# Tuning a nanobody against a DUF2255 family protein

A tryptophan at the end of a short, hydrophobic run of valines, prolines and a methionine is the landmark of this site. The target is a DUF2255 family protein from Actinomycetes, and the binder is a nanobody (VHH).

Target sequence: MPMAAWNEEELARIDAADEVTLESERLDGSLRVPVPMWAVSAGGRAYVRAINGRISPWFRGVQSRNQGRVTATGFGTDVAFHDAEPAEQALVDDAYRAKYGHHDHLGMVLTEQARQATLRLTPR

Starting nanobody: QVQLVESGGGLVQAGDSLRLACAASGIDFSMYIMGWFRQAPGKEREYIARIFGSSRPAYYADSVKGRYTISRDNAKNTAYLQMNSLKPEDTANYYCAAQFFLKFDGSPEDYQYWGQGTQVTVSS

Modelled complex:
Amino acid sequence: MPMAAWNEEELARIDAADEVTLESERLDGSLRVPVPMWAVSAGGRAYVRAINGRISPWFRGVQSRNQGRVTATGFGTDVAFHDAEPAEQALVDDAYRAKYGHHDHLGMVLTEQARQATLRLTPR
Amino acid sequence: QVQLVESGGGLVQAGDSLRLACAASGIDFSMYIMGWFRQAPGKEREYIARIFGSSRPAYYADSVKGRYTISRDNAKNTAYLQMNSLKPEDTANYYCAAQFFLKFDGSPEDYQYWGQGTQVTVSS
């Protein structure tokens, strides 16, 4: 079976966006409240983090079905969510530093709490 | 020091329009979700609308949907609330609020900073 992967244009739009909006699906498929967040790409993959960790309401909402929608200016797509593995964290950290290194708030996404709440997004 | 200053309130007649402004200082404005709330005497504070930073999605409470429009001008560090077709029940003290978008977790009532309010009175 072909694996779901981002094409270069999609990743470029994610990288160009200062923020994305995430909506997770409830069990019945309806979308939860939209949440704005930072997003990065690394190694041909896309990632988000919850700065409040795995207990964050939006992160817990994702975990119920692991499906939803991600939107940025001029771009929106349905996604599946996956917990990022520990081995991915250094690459994801570097992507946040590269994209958002000029922000005073960068440190909020580089905590152990945020790393433990890292999601890899796949298109569907 | 963060300050949010509302302006544009006043006395109007039912059916009239009014435009409120919220001038923000001391924050990196584009990084903040801006919200509007109102509180009538003897009632709990009511959420009205919010607008995300650079992506600009706007969201509204059902009580005002279709009559109010929230907007922002990031170059002027100012959020606006256009209120049309005003009713006596819209009489309240109107507050703007600001929340750093990375801390927003789907709870539209929790804002870090608050203005002091501007009074809107709608006579019949």

Numbering runs sequentially along each chain and follows no antibody scheme. All structures and binding effects here are computed predictions; none is measured.

At the start, nanobody Ile33 (CDR1), Phe52 and Tyr59 (CDR2), and Phe101, Leu102 and Phe104 (CDR3) cover the target from Pro34 to Trp38. Nanobody Phe100 lies against target His105 and Met108. Each step is made on, and compared with, the best design so far, called the template.

## 1. F52L, S55T, L102R and D105S

With F52L, S55T, L102R and D105S, predicted binding is much weaker. In the template, Phe52 covers target Pro34 and Pro36, Leu102 meets target Trp38, and Asp105 rests on target Pro57. The variant cannot be placed reliably on the target. Putting a charge where leucine makes a hydrophobic contact may be costly, but the four effects cannot be separated.

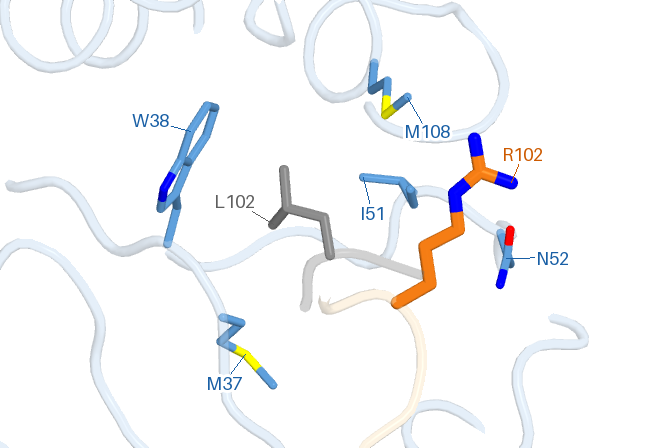
L102R overlaid on the template's pose, with the old side chain in gray, the new one in orange, and target residues including Trp38, Ile51 and Met108 in blue. In every panel, a dashed line is a polar contact in that particular model; the discussion ignores those that don't recur across predictions.

## 2. G53Y

Predicted affinity falls with G53Y. Nanobody Gly53 has no consistent partner, while the tyrosine reaches target Glu19. Meanwhile, nanobody Phe101 loses that same glutamate and Tyr59 leaves target Pro34. The ring apparently makes room for itself at the expense of existing packing.

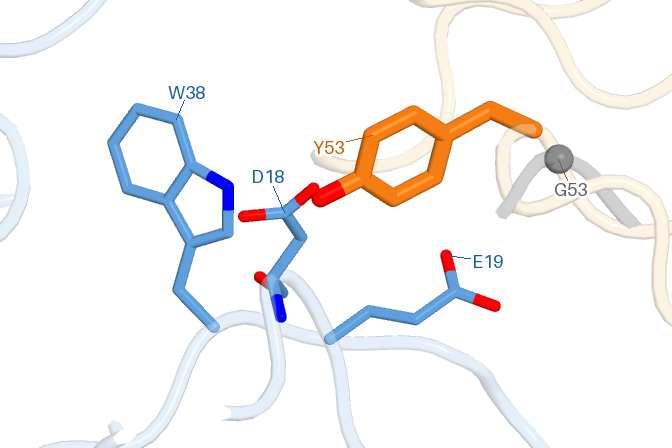
G53Y beside target Asp18, Glu19 and Trp38.

## 3. I33F, F101W, D105Y and G106F

The combination of I33F, F101W, D105Y and G106F ranks far lower. Template residues Ile33 and Phe101 share target Pro36, Asp105 meets target Pro57, and Gly106 grazes target Val33 and Val35. No dependable binding arrangement emerges for the variant. All four replacements are larger aromatics, so crowding is a reasonable guess.

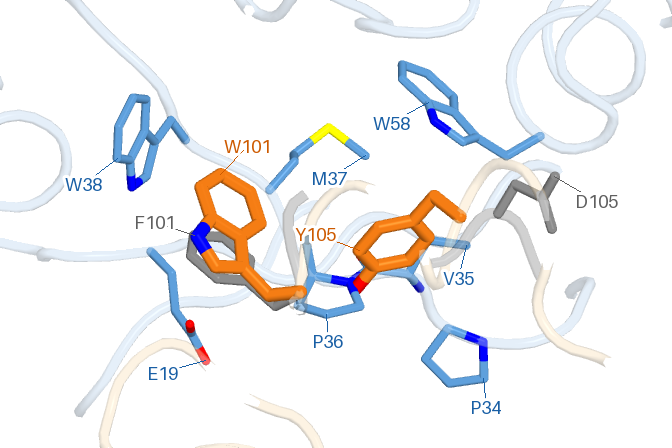
F101W and D105Y superimposed on the template's pose, with target Glu19, Pro34 through Trp38, and Trp58.

## 4. F101M

F101M makes predicted binding stronger. The methionine keeps the ring's contacts with target Glu19, Pro36 and Trp38 but gives up Met37. Elsewhere, nanobody Met31 gains target His105 and Phe52 gains target Thr21. A slimmer hydrophobic side chain may let the neighboring loops settle more comfortably. This variant becomes the template.

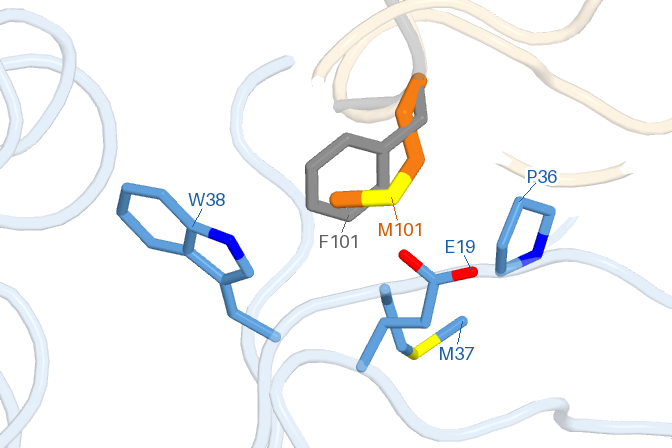
F101M among target Glu19, Pro36, Met37 and Trp38.

## 5. R50E

R50E ranks lower. Nanobody Arg50 only brushes target Val33 and Pro34, and the glutamate makes no lasting contact. Nanobody Phe104 also loses target Val35. The arginine may therefore help position CDR3, an indirect role that reversing its charge could upset.

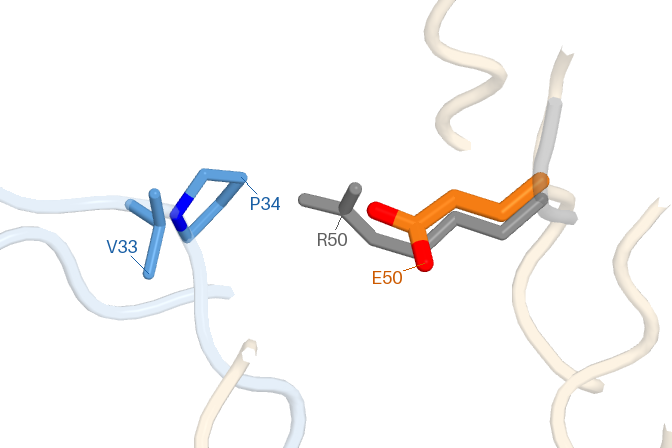
R50E near target Val33 and Pro34.

## 6. I33P, G53Q, S54Y and R56M

Predicted affinity falls sharply with I33P, G53Q, S54Y and R56M. In the template, Ser54 hydrogen-bonds to target Glu19, with nanobody Gly53 and Arg56 just within reach of it, and Ile33 sits on target Pro36. The variant's placement is too uncertain to read contacts from. Extra bulk near the glutamate could contribute, as could proline's constraint on the backbone.

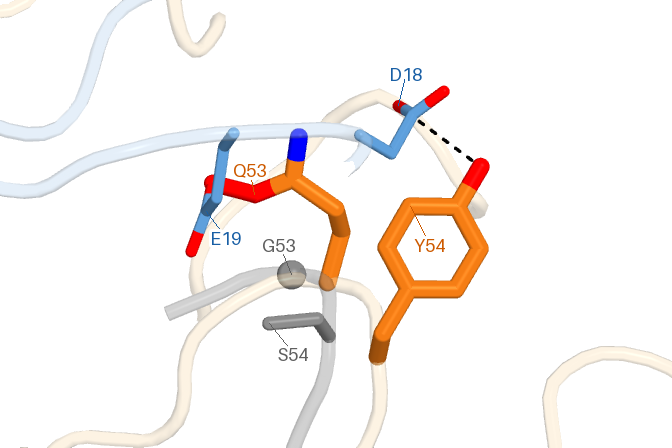
S54Y and G53Q with target Asp18 and Glu19.

## 7. I33L and D105L

Together, I33L and D105L give much weaker predicted binding. Both leucines keep their predecessors' partners, target Pro36 and Pro57 respectively. However, nanobody Met31 loses target His105 and Tyr59 loses target Pro34. These modest shifts do not explain such a large drop, and neither substitution is tested alone.

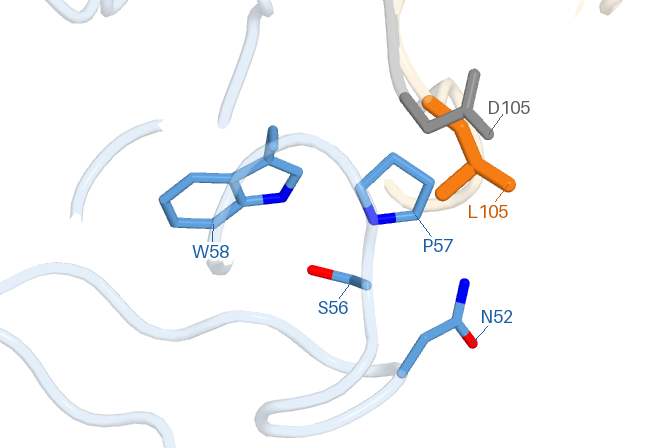
D105L alongside target Asn52, Ser56, Pro57 and Trp58.

## 8. D28T, F52L, M101I and K103L

The variant carrying D28T, F52L, M101I and K103L ranks far lower. Nanobody Leu52 keeps target Thr21 and Pro36 but misses Pro34, and nanobody Tyr59 loses that proline too. Ile101 retains only target Pro36, dropping Glu19 and Trp38, while Leu103 meets target Ile51 as the lysine does. Nanobody positions 28 and 31 both lose touch with target His105. Packing thins in several places, so no single substitution can be blamed.

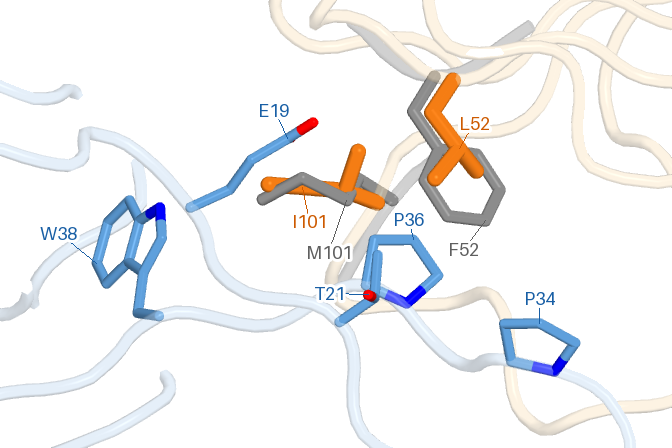
F52L and M101I with target Glu19, Thr21, Pro34, Pro36 and Trp38.

## 9. F52P

Predicted binding is weaker with F52P. The phenylalanine spans target Thr21, Pro34 and Pro36, whereas proline reaches only Pro36. A new hydrogen bond from nanobody Arg50 to the backbone of target Pro34 does not make up the difference. Aromatic faces stack well against proline rings, which probably explains why phenylalanine suits this spot.

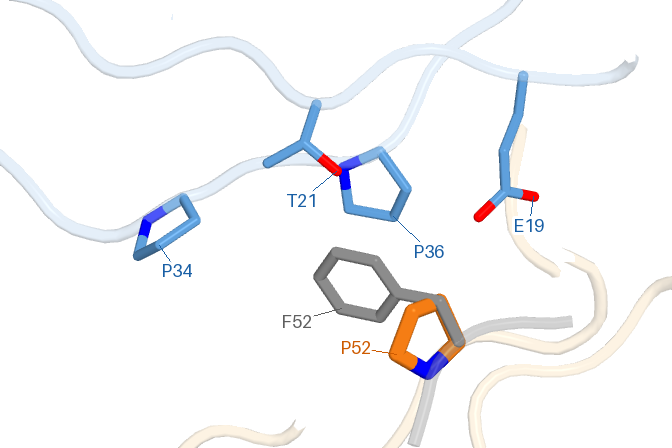
F52P opposite target Thr21, Pro34 and Pro36.

## 10. F100S and M101F

F100S with M101F brings a large fall in predicted affinity. Serine loses the packing that nanobody Phe100 makes against target His105 and Met108, although nanobody Leu102 picks up the histidine. Phe101 regains target Met37, but it also undoes the favorable substitution of step 4. Both changes plausibly share the cost.

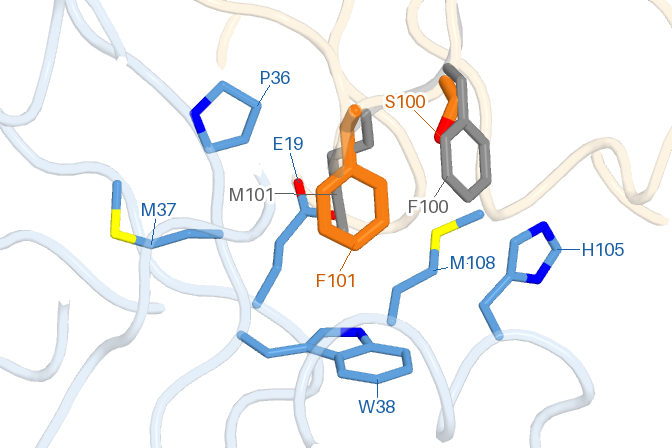
M101F and F100S with target residues including Pro36, Trp38, His105 and Met108.

## 11. S54D and K103S

S54D with K103S ranks higher. The local contacts do not explain why: nanobody Asp54 trades a hydrogen bond to target Glu19 for close contact between like charges, and Ser103 only skims target Ile51 and Asn52, where lysine lies against Ile51.

The benefit may arise elsewhere. Nanobody Arg56 now hydrogen-bonds to target Thr21 and touches Ala72, and nanobody Asp105 forms a backbone-to-backbone hydrogen bond with target Trp58, though Tyr59 loses target Pro34. Both substitutions enter the template.

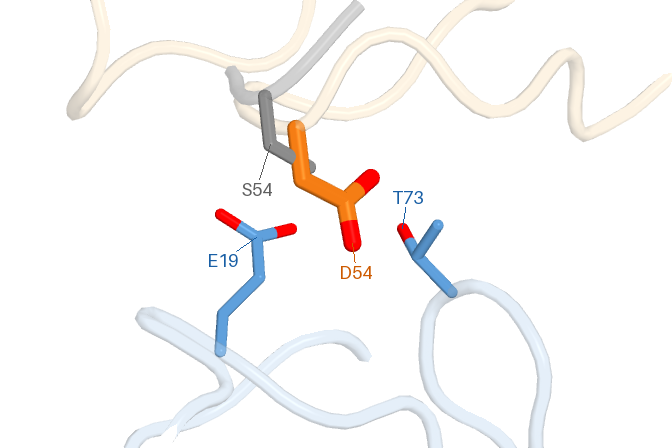
S54D next to target Glu19 and Thr73.

## 12. S103F

With S103F, predicted affinity falls. The ring reaches target Ile51 and Met108, and nanobody Asp28, Met31 and Met101 also find new contacts. But nanobody Phe100 loses target Met108, Met31 leaves target His105, and the backbone bond from Asp105 to target Trp58 disappears. The new ring seems to compete with Phe100 for the same surface.

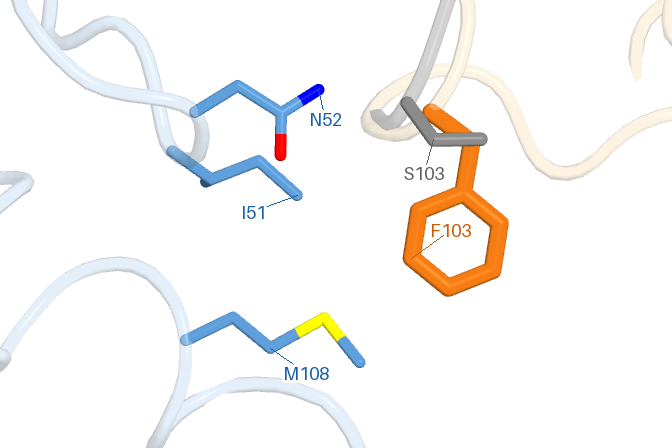
S103F with target Ile51, Asn52 and Met108.

## 13. S30K, R50I, F52P and R56F

S30K, R50I, F52P and R56F leave predicted binding much weaker. Nanobody Pro52 again keeps only target Pro36. Phe56 rests on target Thr71, giving up the arginine's hydrogen bond to Thr21 and its contact with Ala72. The faint contacts of nanobody positions 30 and 50 dwindle, and Met31 loses target Trp38 and His105. New contacts elsewhere in CDR2 do not compensate. F52P, unfavorable alone, probably accounts for part of the drop.

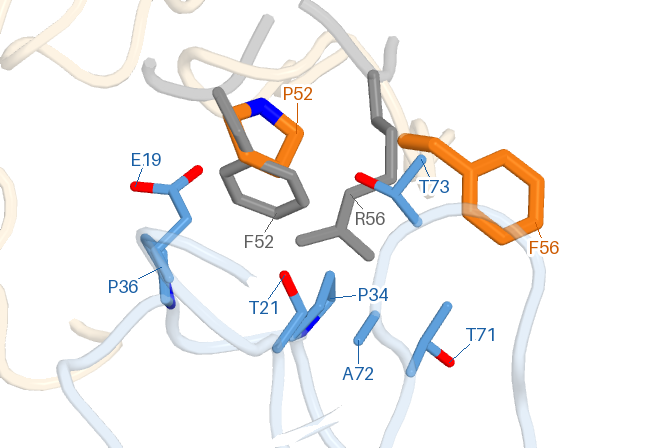
R56F and F52P with target residues including Thr21, Pro34, Pro36, Thr71 and Ala72.

## 14. D54S, P57R, M101I and S107D

Predicted affinity rises with D54S, P57R, M101I and S107D, and all four join the template. Restoring nanobody Ser54 removes the like-charge pairing, and the serine hydrogen-bonds to target Asp18. Target Glu19 now takes hydrogen bonds from nanobody Ser55 and the backbones of Gly53 and Ser54. Nanobody Arg57, replacing a proline with no stable partner, lies against target Thr21 and Thr71 and takes over the Thr21 hydrogen bond from nanobody Arg56.

In CDR3, Ile101 keeps target Pro36 but sheds Glu19 and Met37, and position 107 has no regular contact before or after. The CDR2 polar network is the likeliest source of the gain, though no substitution is isolated.

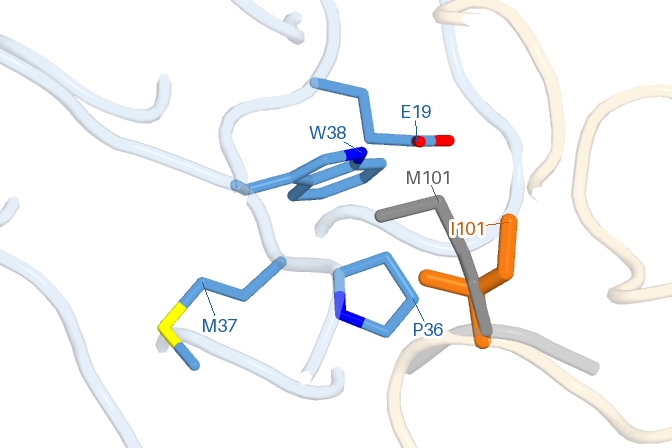
M101I facing target Glu19, Pro36, Met37 and Trp38.

## 15. L102A

L102A ranks far lower. Nanobody Leu102 bridges target Trp38 and Ile51, and with alanine there the complex has no trustworthy arrangement. A methyl group is presumably too short to fill that hydrophobic space. The template keeps its leucine.

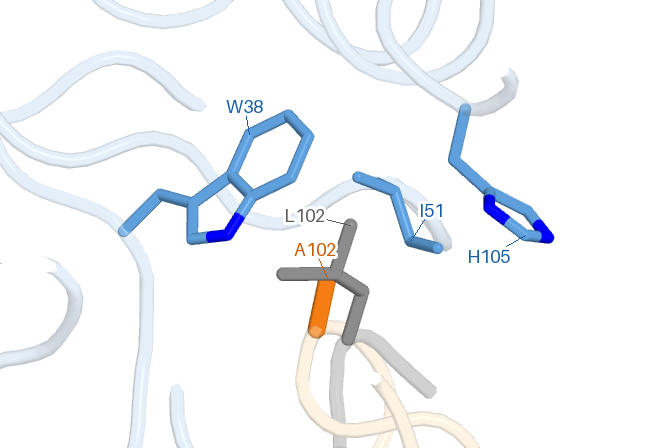
L102A near target Trp38, Ile51 and His105.

## What this target wants from a binder

The best design comes from step 14. It differs from the start by P57R, F101I, K103S and S107D, ranks far higher, and has a confidently predicted interface.

Final nanobody: QVQLVESGGGLVQAGDSLRLACAASGIDFSMYIMGWFRQAPGKEREYIARIFGSSRRAYYADSVKGRYTISRDNAKNTAYLQMNSLKPEDTANYYCAAQFILSFDGDPEDYQYWGQGTQVTVSS

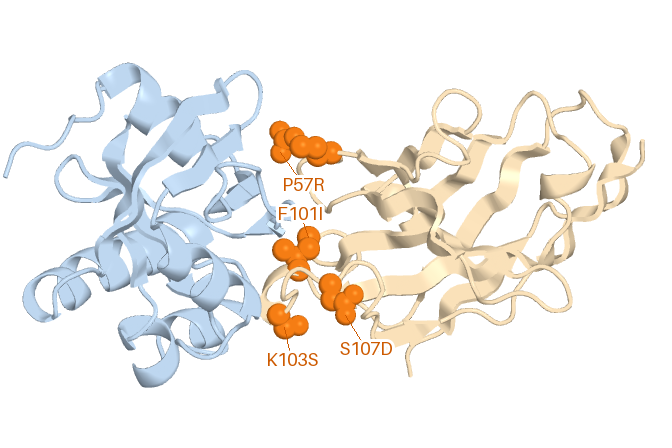
The whole final complex, with the target in pale blue, the nanobody in pale orange, and side chains that differ from the start as orange spheres.

The predictions favor a closely fitted hydrophobic center. Single substitutions support an aromatic ring at nanobody position 52, over target Pro34 and Pro36, and a leucine-sized side chain at 102, against target Trp38 and Ile51. Nanobody Ile33, Phe104 and a nonaromatic hydrophobic residue at 101 complete the cover of target Pro36, while nanobody Met31 and Phe100 extend it toward target His105.

At the edge, they favor small, uncharged residues at nanobody positions 53 to 55, offering hydrogen bonds to target Asp18 and Glu19. An arginine reaching target Thr21 and a backbone bond from nanobody Asp105 to target Trp58 also accompany the higher-ranked designs, although that evidence comes from combined substitutions.

They disfavor shrinking the hydrophobic anchors, reversing the charge of nanobody Arg50, and adding aromatic bulk at nanobody positions 53 or 103, where new contacts come at the expense of existing ones.